Minibinder edits against a Capsulimonas glycosyl transferase

Target sequence, possibly one domain of the enzyme: MSLSSTASWRLSVLMPVYNEEGTVAQIIQDVLAVPLDLELIVVDDGSTDLTASILHALPADPGDRLKIIYAPRNAGKGAAIRIALSHATGDVVVVQDADREYDPMDFVPMLDQIKAGAVVVYGTRLSPEALRLNQEGDHDKFYLARRLLPILTNVLYGTSITDEATCYKMFRREVLLSIPLRCERFDFCPEVTAKIARRGYRIVEIPIHYHSRTAAEGKKIGWRDAKDAVWALLKFRFFN

Starting binder: DKEEEVEEMKEEILDDVEPAARKLREKFLKLEREIEEGGDDPEEKFEELYGDALDTVEFMFAQVDIYIEFVEELKE

In silico complex, binder last:
Amino acid sequence: MSLSSTASWRLSVLMPVYNEEGTVAQIIQDVLAVPLDLELIVVDDGSTDLTASILHALPADPGDRLKIIYAPRNAGKGAAIRIALSHATGDVVVVQDADREYDPMDFVPMLDQIKAGAVVVYGTRLSPEALRLNQEGDHDKFYLARRLLPILTNVLYGTSITDEATCYKMFRREVLLSIPLRCERFDFCPEVTAKIARRGYRIVEIPIHYHSRTAAEGKKIGWRDAKDAVWALLKFRFFN
Amino acid sequence: DKEEEVEEMKEEILDDVEPAARKLREKFLKLEREIEEGGDDPEEKFEELYGDALDTVEFMFAQVDIYIEFVEELKE
Repeated sequence: MSLSSTASWRLSVLMPVYNEEGTVAQIIQDVLAVPLDLELIVVDDGSTDLTASILHALPADPGDRLKIIYAPRNAGKGAAIRIALSHATGDVVVVQDADREYDPMDFVPMLDQIKAGAVVVYGTRLSPEALRLNQEGDHDKFYLARRLLPILTNVLYGTSITDEATCYKMFRREVLLSIPLRCERFDFCPEVTAKIARRGYRIVEIPIHYHSRTAAEGKKIGWRDAKDAVWALLKFRFFN
Repeated sequence: DKEEEVEEMKEEILDDVEPAARKLREKFLKLEREIEEGGDDPEEKFEELYGDALDTVEFMFAQVDIYIEFVEELKE
């Protein structure tokens, strides 16, 4: 594989959006304020709340760095990411959820790893360094539940990651484009990780800032969701 | 010392989970070698292994439920 040697590193931020009327305007501002050469590609995945009207009402970006795409109906986070990727022009891509749980300033140290030679960089919420950064202990009752997928991934694929479900996944664009992604719903994270690892790419992790939304977070670690992720990790070990 | 007790329980749970995951990995590597040596259709072999993987993950989640209950009881 030939890695790009460009003198400047442009970042394409891929933002899937579904029913985030409370946060979408601010997270767009947060991303556009990052001191990087970037573009932001927002895909409204058929929102049914005020999200679309808020997006239509945004002021024009002076740098013309913002592109907003409106899907006609909800097809899922994975589908929205794939649409955003098809419009990306940067050397590097990163996923950004619209809920403001993640801090876009972390793109800076993530991109530094790409500039230093990394091909795939994940921001981790769960490493000892990340816990210290966010002034969190590892005694939250759901900590081990969050660790199960990374543990299984590491066992199955020989990786050494601490966080598989992180939205902060950064890739050299050419690498991500070379991977046949099939996901449409919530299975993007296990699919992309499995396919990256199976192809021998090393995943570099760095600690990132993370602020979970309210108590609803705890109910997102259900057995049903885990079964789907396990299926994806097992399936893509052997199939494309 | 609640933090020490949580850390000890975390280690005990991982001591049960890690061997189960390692055993599943050995089955995966064995299957991969059989397929590379011109074995059966990978999809058929995968179905056989999938049941083992689900059992392993169910066991892992049962262990995590024990941890969750332990932490909840310490906070009461």

The binder's two helices lay across a largely hydrophobic site spanning target residues 138–156 and 220–239. The site was mostly helical, with Asp138, Lys141, Lys220 and Arg237 supplying charges at its edges. Below, residues numbered up to 76 are the binder's and higher numbers the target's. Every structure and binding outcome here was computed, not measured.

1. The first mutant changed lysine 10 to asparagine, phenylalanine 28 to histidine and glutamate 32 to tryptophan. Lys10 and Glu32 had formed salt bridges with target Asp138 and Arg237, and Phe28 had touched Leu156, Leu234, Arg237 and Phe238. Predicted affinity came out behind the starting design's. No reliable pose emerged, perhaps because both charge pairs were removed.

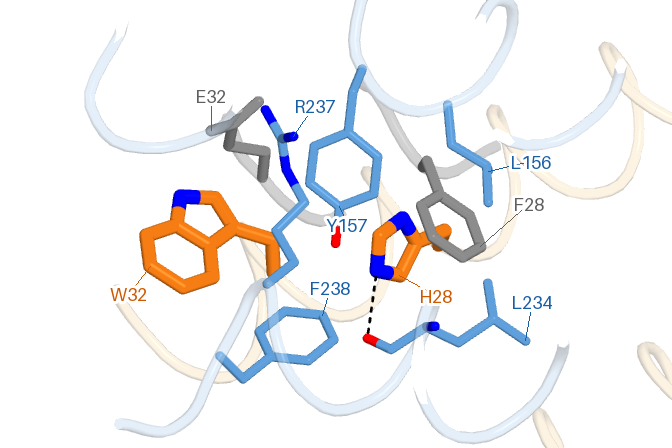
Phenylalanine 28 to histidine and glutamate 32 to tryptophan near Leu156, Arg237 and Phe238, with old side chains gray, new ones orange and target residues blue. Dashes in these pictures mark polar contacts in a single prediction; the discussion ignores those that don't recur across predictions.

2. The edits were glutamate 7 to asparagine and arginine 25 to tyrosine. Glu7 had sat near the like-charged target Asp138, while Arg25 had hydrogen-bonded to Val155's backbone. The mutant was predicted to bind about as well as the starting design, which was retained. Asn7 made no lasting contact, and Tyr25 lay against Val155 and Leu156. Added packing and reduced repulsion may have offset the lost hydrogen bond.

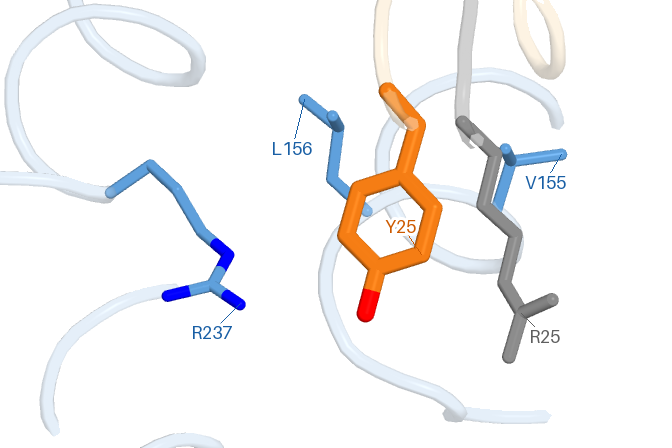
Arginine 25 to tyrosine, with target Val155, Leu156 and Arg237.

3. This mutant changed phenylalanine 46 to valine. The ring had rested against target Trp231, Leu234, Phe238 and Phe239. Given this edit, the binder was expected to bind much as before, and the starting design stayed. Val46 had no steady partner, so the ring's contacts were apparently dispensable.

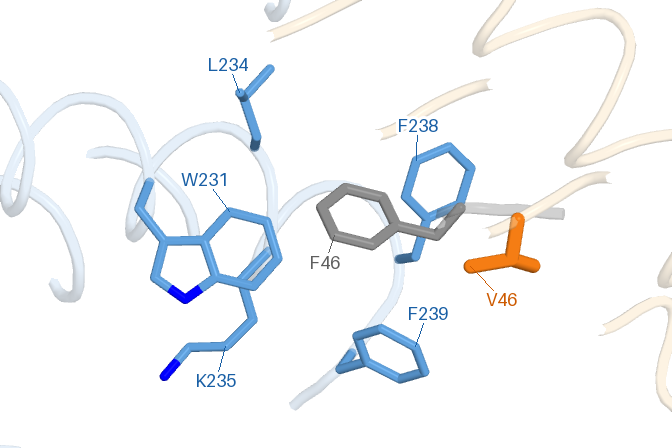
Phenylalanine 46 to valine, with target Trp231, Leu234, Phe238 and Phe239.

4. The edits were glutamate 3 to asparagine and arginine 25 to phenylalanine. Glu3 had touched target His139, and Arg25 had bonded to Val155's backbone. Computed affinity fell behind the starting design's. The binder could not be placed with confidence. Since mutant 2 had tolerated a ring at position 25, losing arginine seemed an incomplete explanation.

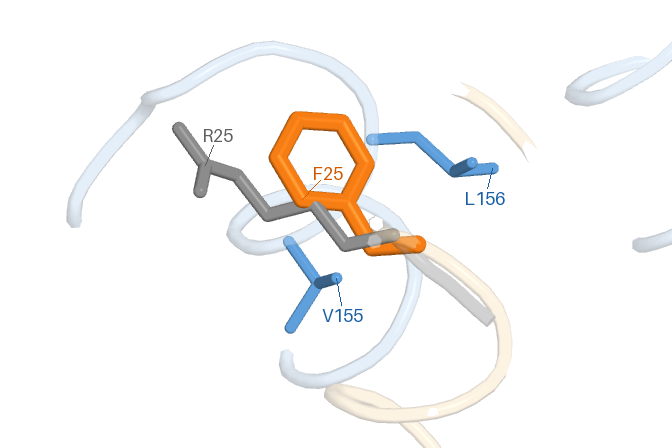
Arginine 25 to phenylalanine, with target Val155 and Leu156.

5. This mutant changed glutamate 18 to leucine and glutamate 76 to glutamine. Neither glutamate had made steady contact with the target. It was predicted to be a far better binder and became the best design so far. Leu18 grazed target Ile151, while Gln76 stayed free. Removing charge beside a hydrophobic surface may have helped, but the contacts hardly explained so large a gain.

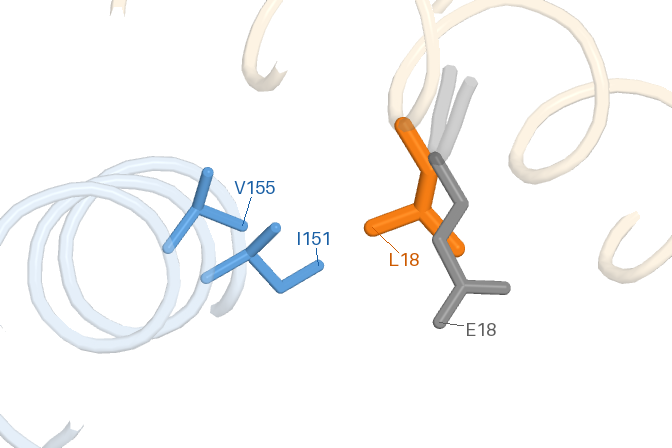
Glutamate 18 to leucine, with target Ile151 and Val155.

6. The edits were alanine 21 to phenylalanine and phenylalanine 61 to tyrosine. Ala21 had faced target Val155, and Phe61 had nestled among Leu148, Ile221, Gly222 and Ala226. With both, the binder was expected to bind far worse than mutant 5. No dependable pose was found. Either a ring in place of a methyl group or an added hydroxyl could have crowded the interface.

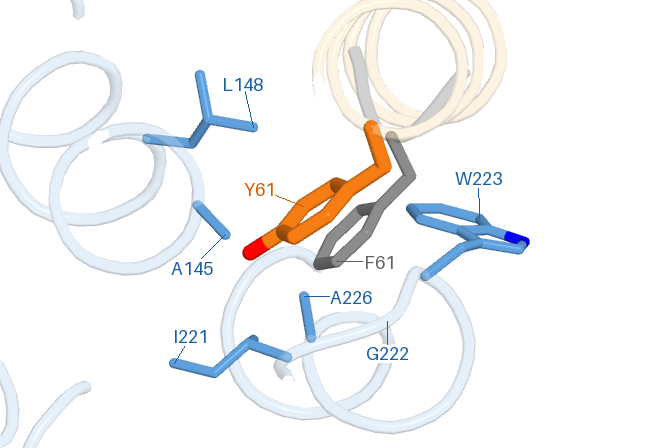
Phenylalanine 61 to tyrosine, with target Leu148, Ile221, Trp223 and Ala226.

7. This mutant changed methionine 60 to phenylalanine. Met60 had leaned on target Leu148. Modelled affinity came out far behind that of the best design so far. Phe60 reached Leu144, Leu148 and Ile151, but binder Val64 lost Leu148 and Val57 lost Val230. The rigid ring probably disturbed neighbouring packing that flexible methionine had allowed.

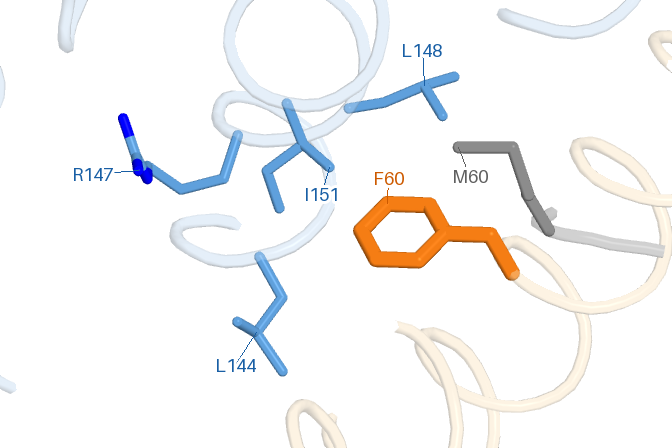
Methionine 60 to phenylalanine, with target Leu144, Leu148 and Ile151.

8. The edits were glutamate 32 to isoleucine and valine 57 to methionine. Glu32 had paired with target Arg237 and touched Phe238, and Val57 had met Val230. The mutant was a far worse binder than mutant 5 in the prediction, and its pose was uncertain. The missing salt bridge, shared with mutant 1, was one possible cause, and methionine's extra length another.

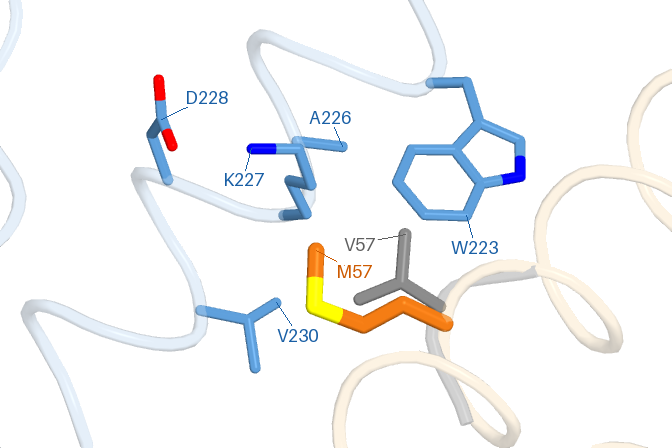
Valine 57 to methionine, overlaid on the earlier design's pose, with target Trp223, Lys227 and Val230.

9. This mutant changed phenylalanine 28 to alanine. Phe28 had contacted target Leu156, Leu234, Arg237 and Phe238. With this edit the binder was expected to bind better, and it became the best design so far. Ala28 only brushed Leu234, Arg237 and Phe238. The ring may have been too bulky for the helix to settle comfortably, a problem that histidine in mutant 1 would not have removed.

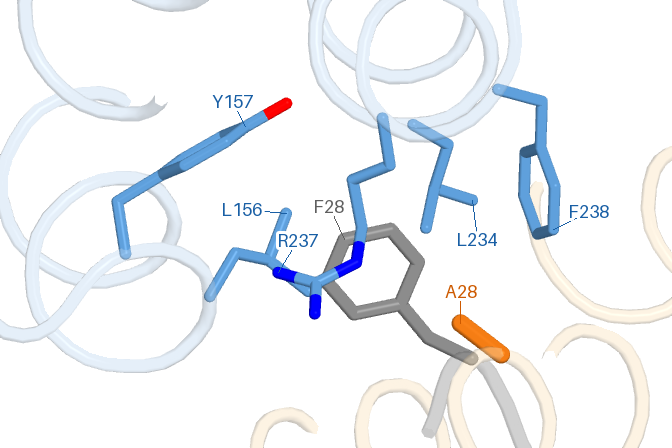
Phenylalanine 28 to alanine, with target Leu156, Leu234, Arg237 and Phe238.

10. The edits were valine 6 to isoleucine, glutamate 58 to lysine and isoleucine 68 to glutamate. Val6 had touched target His139, Glu58 had touched Trp223, and Ile68 had lain against Lys141 and Phe142. Predicted affinity came out ahead of mutant 9's, and all three edits were carried forward. Ile6 and Lys58 kept the same partners, while Glu68 retained Phe142 and formed a salt bridge with Lys220. That pairing plausibly helped, though no edit was tested alone.

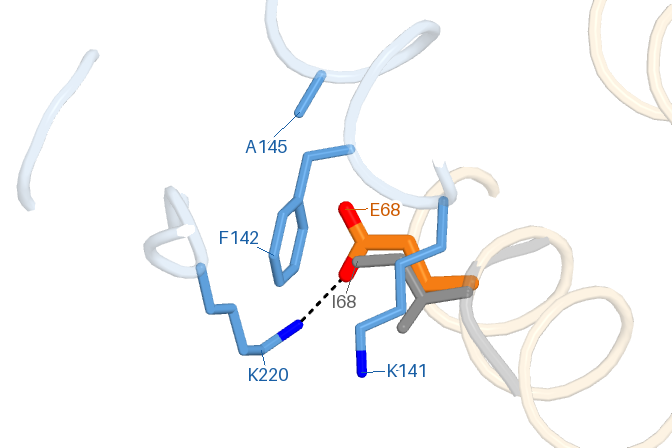
Isoleucine 68 to glutamate, with target Lys141, Phe142 and Lys220.

11. This mutant changed glutamate 7 to tyrosine and valine 71 to glutamine. Glu7 had lain near target Asp138, and Val71 against Lys141. It was predicted to be a far worse binder than the best design so far. Tyr7 just reached Pro128, and Gln71 held no steady contact. Losing valine's packing may have outweighed any relief from charge repulsion.

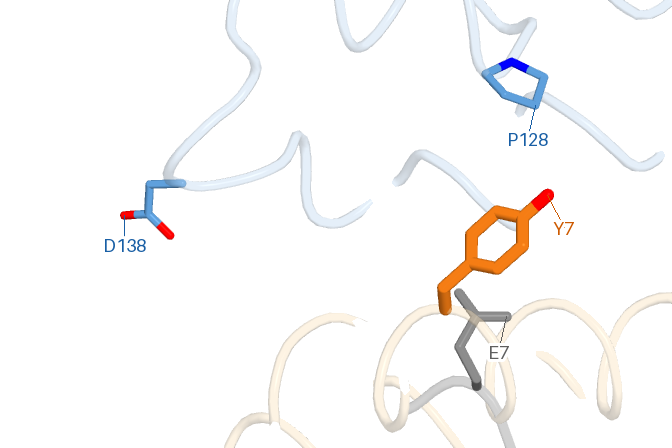
Glutamate 7 to tyrosine, with target Pro128 and Asp138.

12. The edit was phenylalanine 61 to glutamate. Phe61 had filled the space among target Leu148, Ile221, Gly222, Trp223 and Ala226. Given glutamate, the binder was expected to bind worse than mutant 10. Glu61 kept only Trp223, probably because a smaller, charged side chain suited this nonpolar pocket poorly.

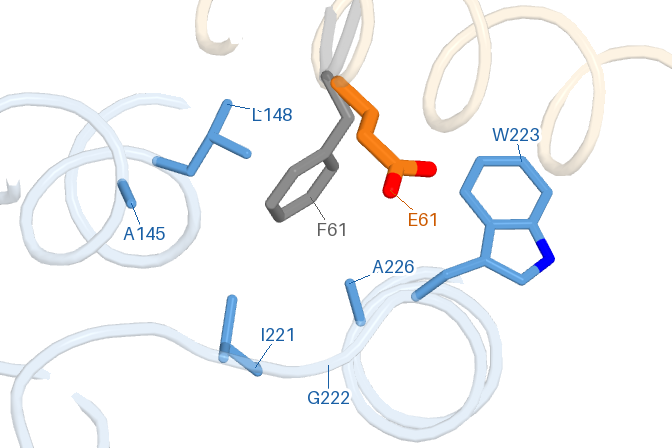
Phenylalanine 61 to glutamate, with target Leu148, Ile221, Trp223 and Ala226.

13. The edits were arginine 22 to valine, leucine 49 to serine and aspartate 65 to tryptophan. Arg22 had skimmed target Val155, Leu49 had packed against Trp231, Leu234 and Phe238, and Asp65 had paired with Lys220. Computed affinity fell far behind mutant 10's. Val22 still skimmed Val155, but Ser49 and Trp65 found no lasting partners. Lost hydrophobic packing, the broken salt bridge or both were likely responsible.

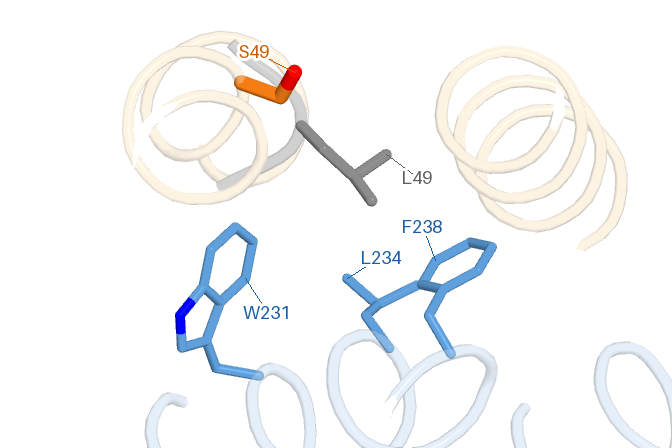
Leucine 49 to serine, with target Trp231, Leu234 and Phe238.

14. This mutant changed phenylalanine 61 to threonine and tyrosine 67 to tryptophan. Phe61 had occupied the pocket between target Leu148 and Trp223, and Tyr67 had touched Lys141 and Leu144. It was modelled as a worse binder than the best design so far. Trp67 kept Leu144 and hydrogen-bonded to Lys141's backbone, but Thr61 scarcely reached Trp223. The emptied pocket probably cost more than the new bond supplied.

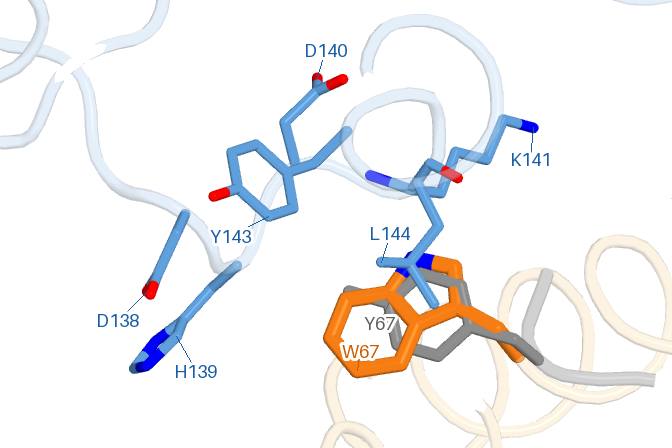
Tyrosine 67 to tryptophan, with target Asp140, Lys141 and Leu144.

15. The edits were leucine 31 to phenylalanine, phenylalanine 46 to arginine and glutamate 68 to lysine. Leu31 had touched target Phe238, Phe46 had touched Phe238 and Phe239, and Glu68 had paired with Lys220. With these, the binder was expected to bind worse than mutant 10. Phe31 shifted to Phe239, Arg46 grazed Trp231 and Phe239, and Lys68 lay against Lys141 and Phe142. The bridges to Lys220 from position 68 and to Arg237 from Glu32 were gone. A positive charge among target lysines was a plausible liability.

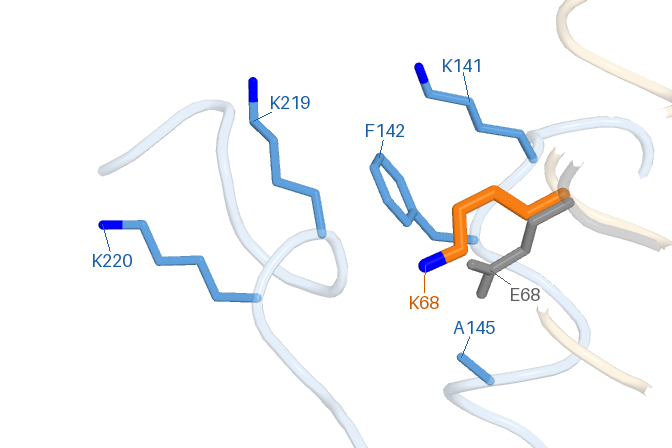
Glutamate 68 to lysine, with target Lys141, Phe142 and Lys220.

16. This mutant changed valine 64 to tyrosine and valine 71 to alanine. Val64 had sat against target Leu144, Ala145 and Leu148, and Val71 against Lys141. Predicted affinity came out far behind mutant 10's, with no trustworthy pose. Tyrosine may have been too large for valine's niche, although mutant 11 had also fared poorly without Val71.

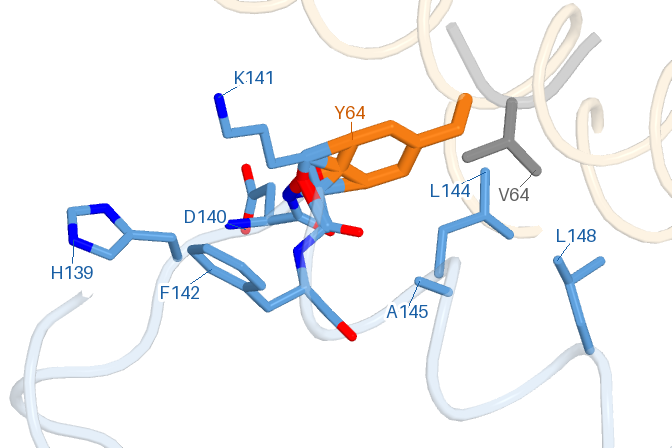
Valine 64 to tyrosine, with target Leu144, Ala145 and Leu148.

17. The edits were leucine 31 to phenylalanine and phenylalanine 61 to leucine. Leu31 had met target Phe238, and Phe61 had spanned Leu148, Ile221, Gly222, Trp223 and Ala226. The mutant was predicted to be a worse binder than the best design so far. Phe31 kept Phe238, but Leu61 reached only Leu148 and Trp223. Leucine seemed to underfill the pocket, though Phe31 may have shared the blame.

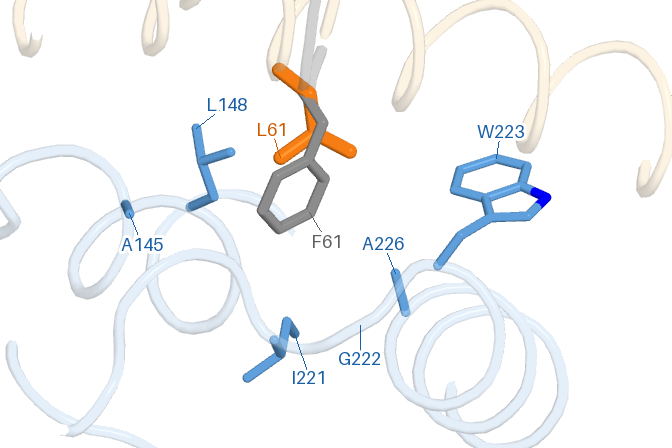
Phenylalanine 61 to leucine, with target Leu148, Ile221, Trp223 and Ala226.

Mutant 10 was the best design overall, with a confidently modelled interface and far better predicted binding than the start. It carried Ile6, Leu18, Ala28, Lys58, Glu68 and Gln76.

Final binder: DKEEEIEEMKEEILDDVLPAARKLREKALKLEREIEEGGDDPEEKFEELYGDALDTVKFMFAQVDIYEEFVEELKQ

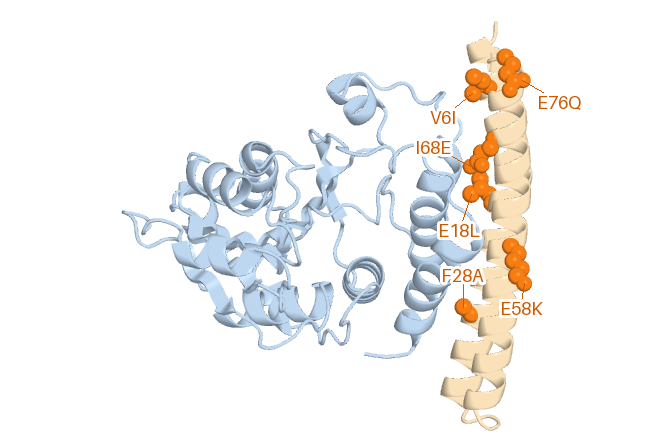
The final complex, with the target pale blue, the binder pale orange and side chains that differ from the start as orange spheres.

The predictions favored a closely fitted hydrophobic core on the binder: Phe61 between target Leu148 and Trp223, flexible Met60 on Leu148, and compact side chains at 21, 57 and 64. Every mutant that replaced Phe61 fared worse, as did those adding bulk at the other four positions, though only Glu61 and Phe60 were tested singly. Near target Leu234 and Phe238, alanine was preferred to phenylalanine at 28, and the ring at 46 was optional. Leucine at 18, 31 and 49 and valine at 71 were supported only by combined edits.

Around this core, the predictions favored complementary charges, again on evidence from combined edits: binder Lys10 facing target Asp138, Glu32 facing Arg237, and Asp65 and Glu68 facing Lys220. They argued against breaking those pairs, putting charge in the pocket at 61, or enlarging a core side chain merely to reach more of the target.